A loop leucine of LppA, a putative lipoprotein from Mycobacterium tuberculosis, stood out at the binding site, where side chains of the starting nanobody clustered around it. Beside it lay a phenylalanine and a set of strands bearing both charged and nonpolar residues.

Target sequence: CTMDHNPDTSRRLTGEQKIQLIDSMRNKGSYEAARERLTATARIIADRVSAAIPGQTWKFDDDPNIQQSDRNGALCDKLTADIARRPIANSVMFGATFSAEDFKIAANIVREEAAKYGATTESSLFNESAKRDYDVQGNGYEFRLLQIKFATLNITGDCFLLQKVLDLPAGQLPPEPPIWPTTSTPH

Starting binder sequence: QLQLVESGGGLVQAGGSLRLSCTASGSTSLMGWFRQGPGKEREFVAVIDVINGRTYYVDSVKGRFTISRDNAKNTLYLQMNSLKSEDTAVYYCAAKPSGSDNAKTYWGKGTRVTVSS

Folding the sequences together gives this model.
């Protein structure tokens, strides 16, 4: 099979199926807590990288569009964004690009921290000396170290229920959502 | 498995334009274009981070090529303007899947671009 997504996007869970899916996710905690945890992990990785590589610095990306996209998170496969989202940590921007040796050091730090989330399947796209990437995925998590013009770290998590949905009793459907905003552009 | 299908290649005069397309069969987090000229190694051309929209280009095409994506069609584009003979290559679409435990990078079969003087 060459397709890895649900091609029939018109297919909807029944109310009972949706309740069962939501209830099965309650013990994972909230999207909001997960996002805070992933951002803390991003900080830990960035601090370790800067400590291991003399002269390297980092900051969270201060571009308002990046910040908004990170806060919005990504869509889940089977639940709408008013119910659940995939958290995206605040994006990390490093002060300088990495040499080949330093990139390997940074990638190993990413690998170690990602393993704590069950993310262990590694890949890369680039093999050029100035352009590098390192991805590790698993358990719904994706950690990406990307260097083209800038070196950045991005972490995307598994699907988590919004806190407001967790606040509802088990066995209930969330209230009907408002008009669903797009995830790519604020109004 | 993520499938990528390129189109839009062809023969074009120097100074001309072409638009390449790449349709993905599933959700992606990173998509890009690479090219391989005669007797050369495959090289980076342009990439877009699908999640945050940030784009990156190799210096030799900056200002002439534009990468973009149509989210609804799951389709990546490369608008190539002011084409030069050195742009002659097989252009490959590449992508990384999103929302999957499969971290493998996927490649299209390529579409040939020939720029004649």
């Amino acid at each position: 099979c060459t397709m890895d997504h649900n091609p029939d996007t018109s297919r909807r869970l029944t109310g009972e199926q949706k309740i069962q899916l939501i209830d099965s996710m309650r013990n994972k905690g909230s999207y909001e807590a997960a996002r805070e945890r992933l951002t803390a992990t991003a900080r830990i990785i960035a601090d370790r990288v800067s400590a291991a590589i003399p002269g390297q610095t980092w900051k969270f990306d201060d571009d308002p569009n990046i910040q908004q996209s990170d806060r919005n998170g990504a869509l889940c496969d089977k639940l709408t964004a008013d119910i659940a989202r995939r958290p995206i940590a605040n994006s990390v921007m490093f002060g300088a690009t990495f040499s080949a040796e330093d990139f390997k050091i940074a990638a190993n730090i990413v690998r170690e921290e990602a393993a704590k989330y069950g993310a262990t399947t590694e890949s890369s796209l680039f093999n050029e000396s100035a352009k590098r990437d390192y991805d590790v995925q698993g358990n719904g998590y994706e950690f990406r170290l990307l260097q083209i013009k800038f070196a950045t770290l991005n972490i995307t998590g598994d699907c988590f229920l919004l806190q407001k949905v967790l606040d509802l009793p088990a066995g209930q459907l969330p209230p009907e959502p408002p008009i669903w905003p797009t995830t790519s552009t604020p109004h | 498995q993520l499938q990528l299908v390129e189109s839009g290649g062809g023969l074009v005069q120097a100074g001309g334009s072409l638009r390449l397309s790449c349709t993905a069969s599933g959700s992606t987090s990173l998509m890009g274009w690479f090219r391989q000229g005669p007797g050369k190694e495959r090289e980076f051309v342009a990439v877009i981070d699908v999640i945050n929209g940030r784009t990156y280009y190799v210096d030799s095409v900056k200002g002439r090529f534009t990468i973009s994506r149509d989210n609804a069609k799951n389709t990546l584009y490369l608008q190539m303007n002011s084409l030069k003979s050195e742009d002659t290559a097989v252009y490959y679409c590449a992508a990384k899947p999103s929302g999957s435990d499969n971290a493998k990078t996927y490649w299209g079969k390529g579409t040939r671009v020939t720029v004649s003087s």

All structures and outcomes were computed from models of the binding interface, and none was measured.

Trial 1 made the replacement N102G, where the binder's asparagine had only grazed target Q137. The edit was predicted to be neutral for binding, and the starting design remained the parent sequence. The glycine backbone hydrogen-bonded to target S123, but the binder shifted and its S29 lost bonds to target E142 and R144, so gains and losses may have cancelled.

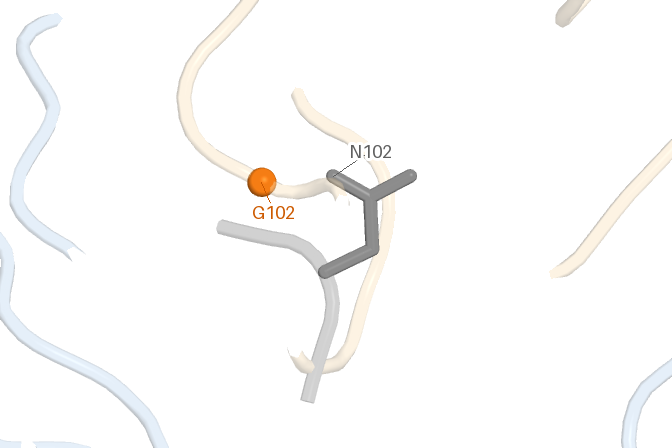
N102G, with no target residue near enough to draw; close-ups show the old side chain in gray, the new in orange and target residues in blue. Here and below, any dashes link polar atoms that lie close in one sampled model; the text follows the consensus of the predictions, so the two can differ.

Trial 2 tested D49W, at an aspartate that had formed a salt bridge with target R144. The variant was expected to bind less avidly and was dropped. It could not be placed reliably on the target, plausibly because a bulky ring had replaced the arginine's charge partner.

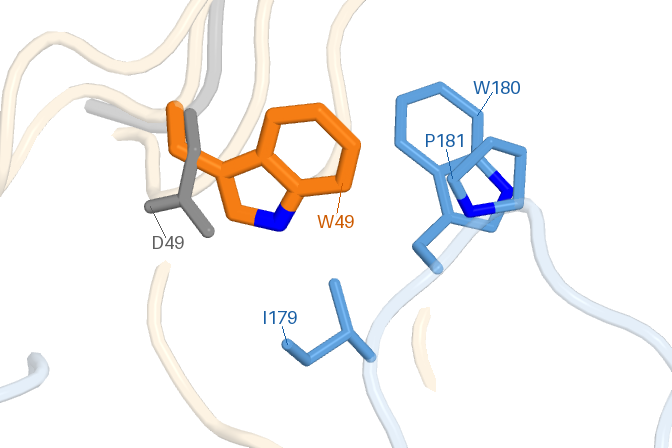
D49W, with the old binder laid onto the new pose, near target I179, W180 and P181.

In trial 3, R54Y+D101V altered an arginine that had paired with target D61 and rested on I66, and an aspartate that had hydrogen-bonded to the backbone of target N139. The swap left a weaker predicted binder and was not kept. No dependable binding geometry emerged, and the effects of the two replacements could not be separated.

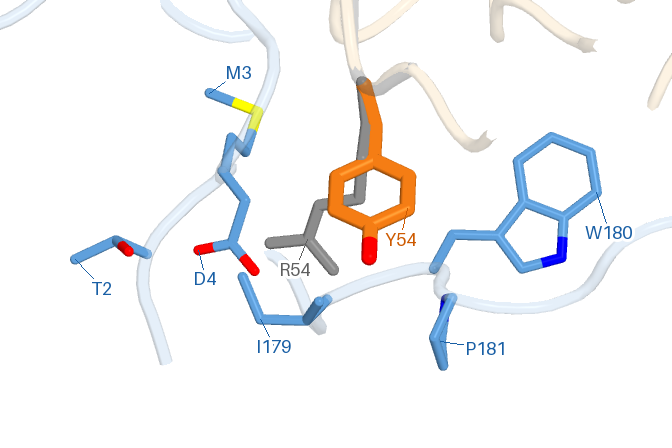
R54Y, with the old binder laid onto the new pose, near target T2, M3, D4 and I179 to P181.

Trial 4 introduced A103P+T105S. Binder A103 had lain against target T121 and Q137 with a backbone hydrogen bond to S123, and binder T105 had touched target L125. Computed binding came out far stronger, and this became the parent sequence. The proline kept the alanine's packing, while the serine stayed on L125 and added a hydrogen bond to the backbone of target S124. That bond or a stiffer binder loop may have helped, but neither replacement was tested alone.

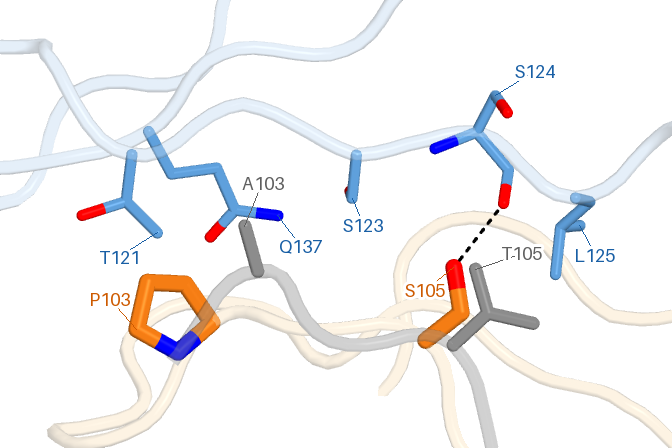
A103P+T105S beside target T121, S123, S124, L125 and Q137.

Trial 5 made K96I+K104R. Binder K96 had hydrogen-bonded to target S123 and lain against L125 and D135, whereas binder K104 had only brushed S123. According to the model, the pair likely enhanced binding, and both were carried forward. I96 fitted against target S124, L125 and D135, and R104 remained peripheral. A branched nonpolar side chain probably suited the leucine's surroundings better than a lysine, whose charge is costly to bury.

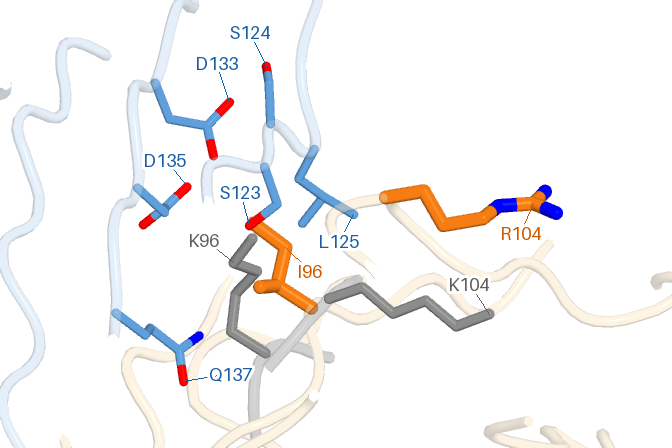
K96I+K104R with target S123 to L125, D133, D135 and Q137.

Trial 6 tested Y56I, at a tyrosine that had covered target L146 and I148. The variant's modelled grip was far looser than the parent sequence's, and it was discarded. Isoleucine reached target I148 and F150 but no longer L146, suggesting that the broad ring was needed to span this hydrophobic patch.

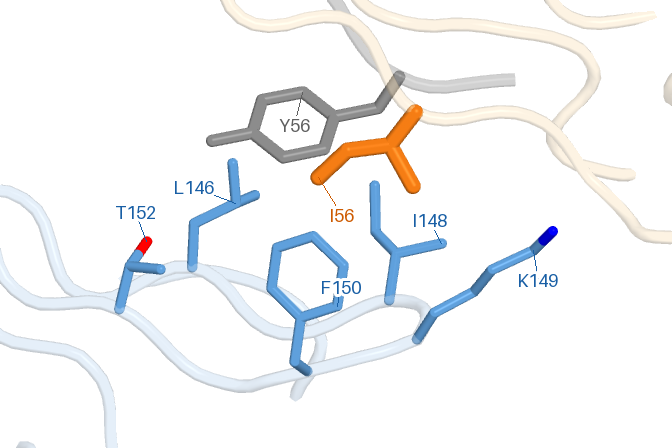
Y56I among target L146, I148, K149, F150 and T152.

In trial 7, S98P replaced a serine hydrogen-bonded to target E142. It was a large predicted downgrade and was rejected. Proline made only glancing contact with target Q137, and binder A94 came away from target L125. The bond to E142 was gone, although proline's restriction of the backbone could also have been responsible.

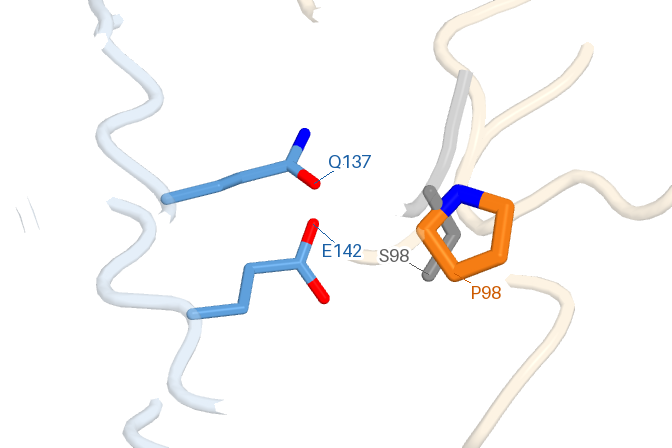
S98P near target Q137 and E142.

Trial 8 introduced R54W+D101G. Binder R54 had bridged to target D61 and leaned on I66, while binder D101 by now had no consistent partner. The variant was expected to bind far less avidly and was set aside. Tryptophan lay against target I66 and S91, and the glycine backbone bonded to target T121. The lost salt bridge and lost packing on target L125 and F126 may have outweighed these contacts.

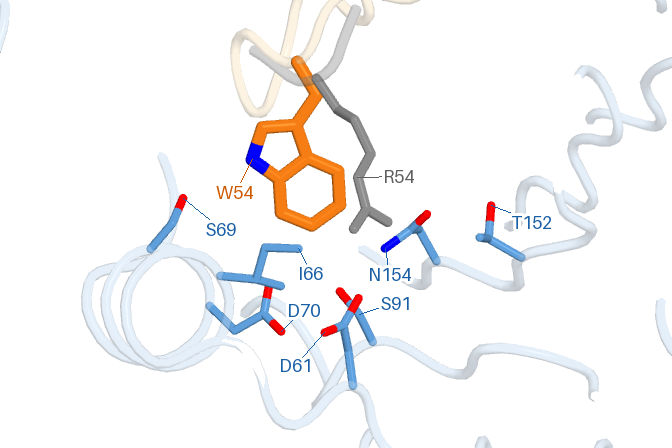
R54W with target D61, I66, S69, D70, S91, T152 and N154.

Trial 9 made S98T, again at the serine bonded to target E142. The exchange gave a stronger predicted binder, which became the parent sequence. Like proline, threonine lost that bond and merely skimmed target Q137, so the contacts did not explain the gain. The contrast suggested that proline's penalty had come from loop shape.

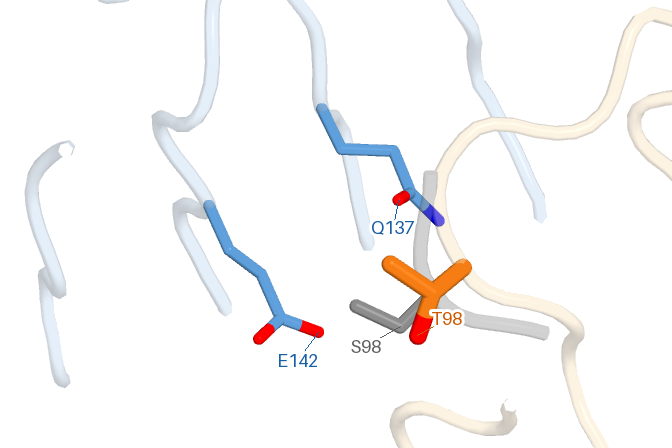
S98T near target Q137 and E142.

Trial 10 tested R54H, where the arginine's steady contact in this parent sequence was target I66. Computed binding came out weaker, and arginine was retained. Histidine also touched I66, but binder I96 lost contact with target D135. A long, positive side chain may have been better suited to the vicinity of target D61 and D70.

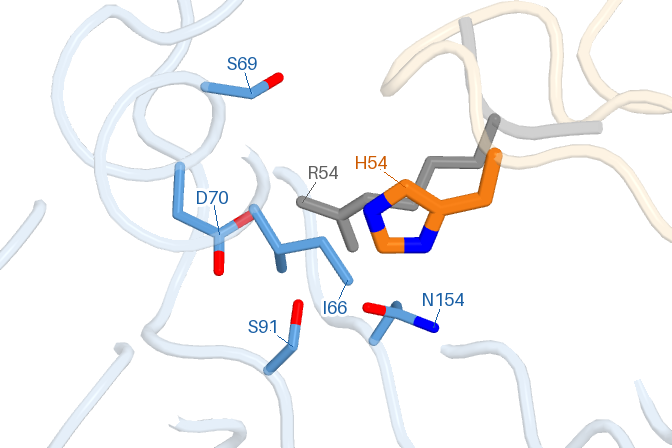
R54H beside target I66, S69, D70, S91 and N154.

In trial 11, N52R changed an asparagine that had scarcely reached target S69 and N154. The model indicated that it likely enhanced binding, and it entered the parent sequence. Arginine settled against target I88 and N154, although binder D59 lost a salt bridge to target K149. The arginine formed no salt bridge itself, so its benefit probably came from reach and packing.

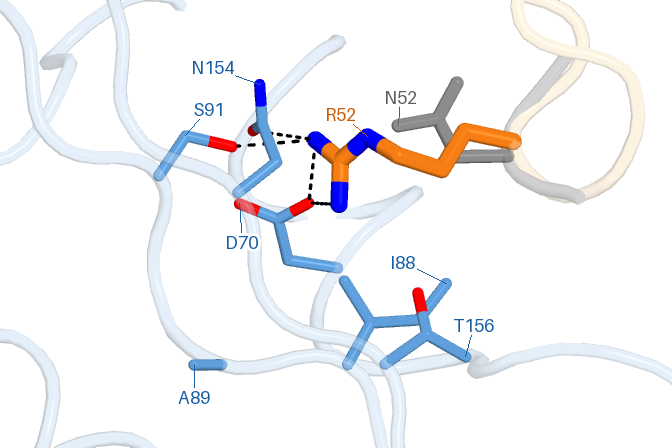
N52R with target D70, I88, A89, S91, N154 and T156.

Trial 12 introduced L30E+Y56M. Binder L30 had rested on target L125 and R144, and binder Y56 on target L146 and I148. The predicted grip was far looser than before, and the pair was dropped. The model found no reliable placement for this binder. A charge beside L125, the loss of the aromatic ring, or both could have been responsible.

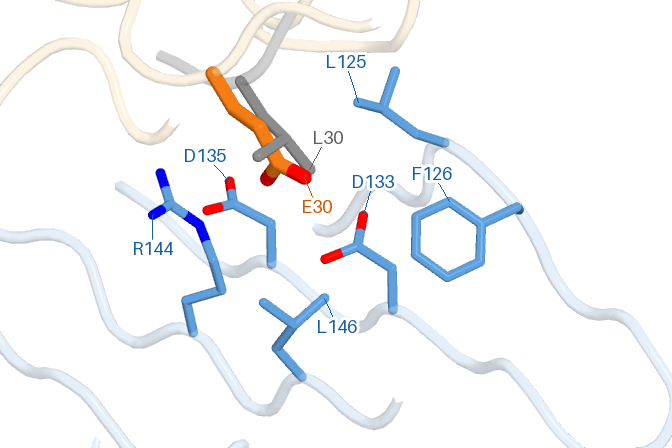
L30E among target L125, F126, D133, D135, R144 and L146.

Trial 13 made R52T+R104M, where binder R52 had contacted target I88 and N154 and binder R104 had grazed target S123. The pair was computed to be neutral and was not adopted. Threonine hardly reached target S69 and I88, while methionine lay along target S123 and S124. Packing gained at one position may have offset that lost at the other.

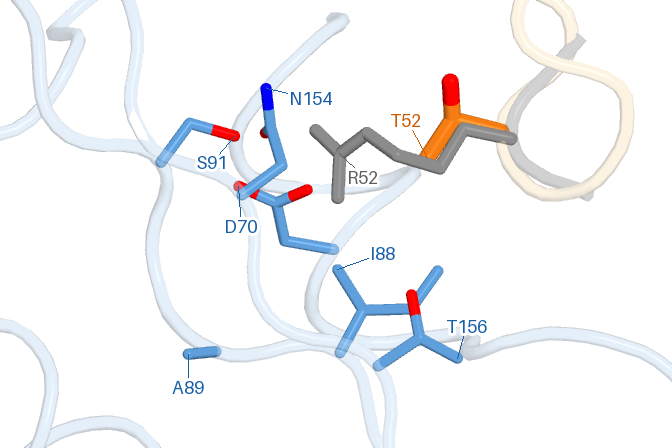
R52T with target D70, I88, A89, S91, N154 and T156.

Trial 14 tested A94W, at an alanine that had sat against target L125. The variant was expected to bind far less avidly and was discarded. No trustworthy pose was obtained, most likely because tryptophan could not fit where a methyl group had met the leucine.

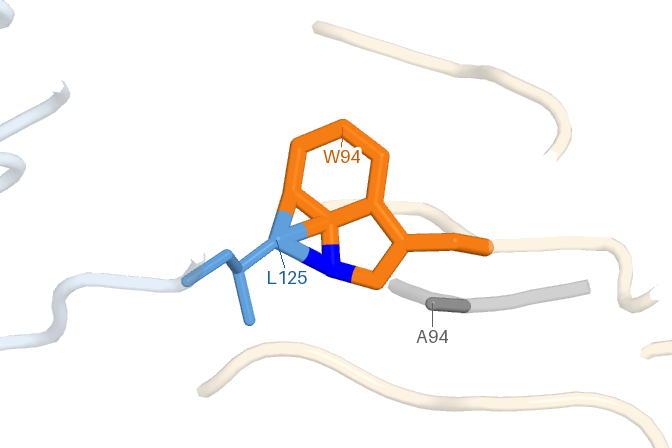
A94W next to target L125.

Trial 15 introduced T55I+P103A. Binder T55 had made no lasting target contact, and binder P103 had touched target T121 with a backbone hydrogen bond to S123. The swap left an about equally good predicted binder, so the parent sequence stood. I55 likewise found no steady partner, and alanine lay against target T121, E122 and S123. Proline thus appeared dispensable in this background.

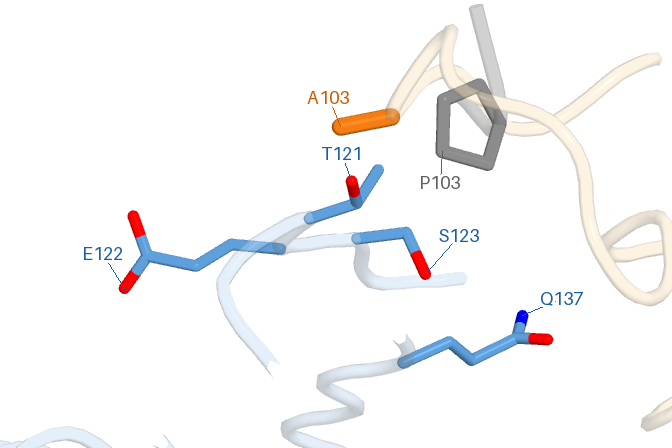
P103A beside target T121, E122, S123 and Q137.

In trial 16, P97T+S105T altered a proline whose backbone had bonded to target Q137 and a serine that had touched target L125. Modelled binding came out about equal to that of the parent sequence, which was kept. Both contacts survived, and T105 also bonded to the backbone of target S124. Position 97 probably tolerated the change because it acted through its main chain.

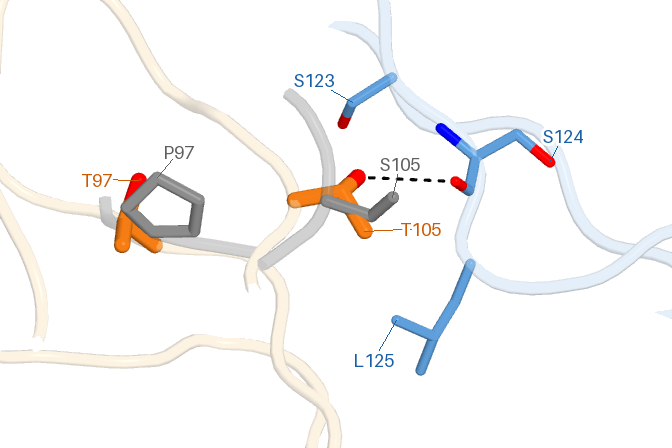
P97T+S105T with target S123, S124 and L125.

Trial 17 made A95I+I96N. Binder A95 had only brushed target L125, whereas binder I96 had nestled against target S123, S124, L125 and D135. By the model's account, the pair likely diminished binding, and it was rejected. I95 stayed marginal, and N96 traded the isoleucine's packing for a hydrogen bond to S123. That trade was the more plausible cause, though it was not isolated.

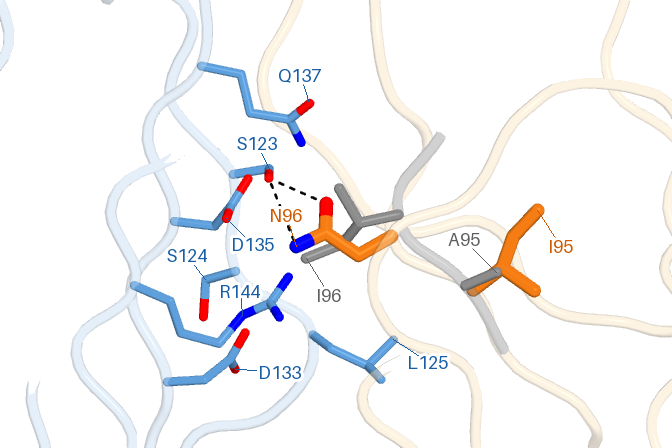
A95I+I96N with target S123 to L125, D133, D135, Q137 and R144.

Trial 18 tested A95F+T98Q, at binder residues that had lightly touched target L125 and Q137, respectively. The computed grip was not appreciably tighter or looser, and the parent sequence was unchanged. Phenylalanine remained marginal, while glutamine lay against target R86 and hydrogen-bonded to E142 and T156. However, the binder shifted, parting its F34 from target L125 and its D49 from target R144, which may have cancelled the gain.

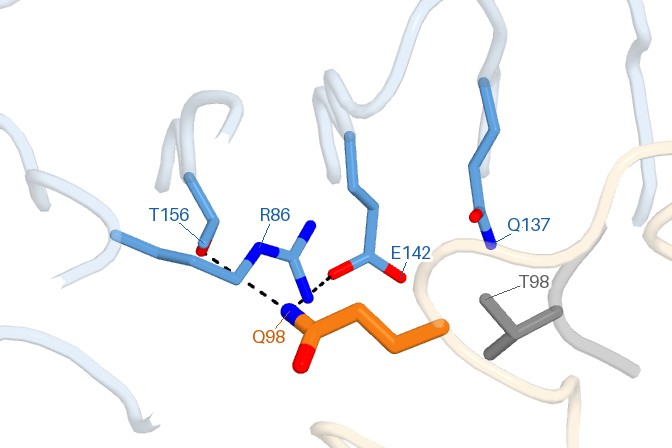
T98Q near target R86, Q137, E142 and T156.

Trial 19 made I96K, restoring lysine where isoleucine had contacted target S123, S124, L125 and D135. This was a large predicted downgrade and was not kept. Lysine hydrogen-bonded to S123 and formed a salt bridge with target D133, but binder F34 lost target L125, and binder F44 lost target F126 and E128. The polar bonds apparently could not repay the disturbed packing. Because binder R104 was still present, the result pointed to K96I as the main contributor in trial 5.

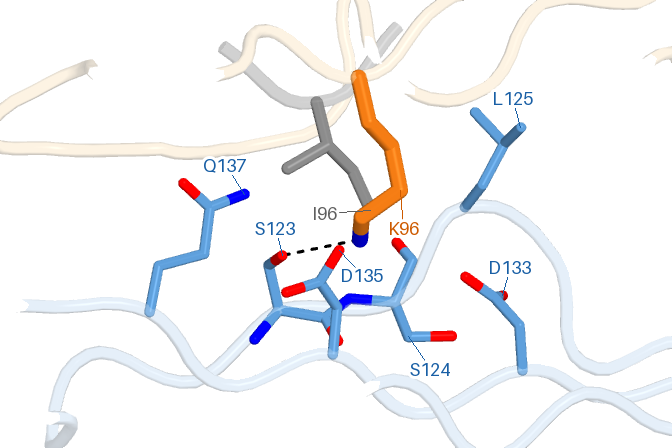
I96K with target S123 to L125, D133, D135 and Q137.

The best design was the one from trial 11, which carried N52R+K96I+S98T+A103P+K104R+T105S. It was predicted to bind far better than the starting design, and its interface was modelled with confidence.

Final binder sequence: QLQLVESGGGLVQAGGSLRLSCTASGSTSLMGWFRQGPGKEREFVAVIDVIRGRTYYVDSVKGRFTISRDNAKNTLYLQMNSLKSEDTAVYYCAAIPTGSDNPRSYWGKGTRVTVSS

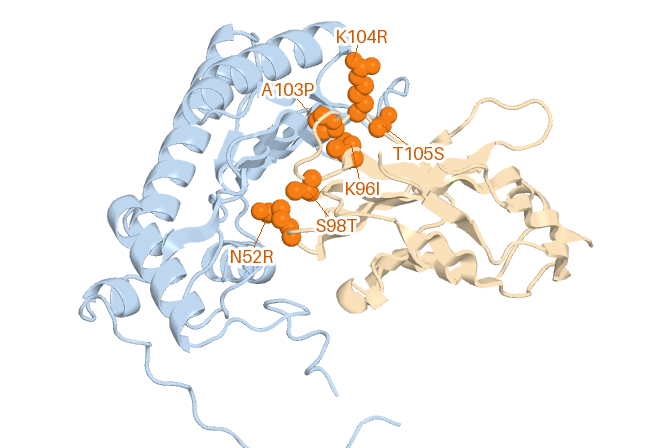
The final complex, with the target in pale blue, the binder in pale orange and side chains that differ from the start as orange spheres.

Overall, the predictions favored a close, nonpolar fit around target L125 and F126, supplied by binder L30, F34 and F44, a small residue at 94 and isoleucine at 96. They also favored tyrosine at binder position 56 across target L146 and I148, and aspartate at 49 opposite target R144. Arginine was preferred at binder position 54, near target I66 and its acidic neighbors, and helped at 52 by reaching target I88 and N154. Threonine suited binder position 98, while 97, 103 and 105 tolerated the modest changes tried in pairs. The predictions disfavored tryptophan at binder positions 49 or 94, ring side chains at 54, nonaromatic residues at 56, proline at 98, and polar or charged residues at 96. Added hydrogen bonds and salt bridges brought no predicted gain when packing around target L125 was lost along the way.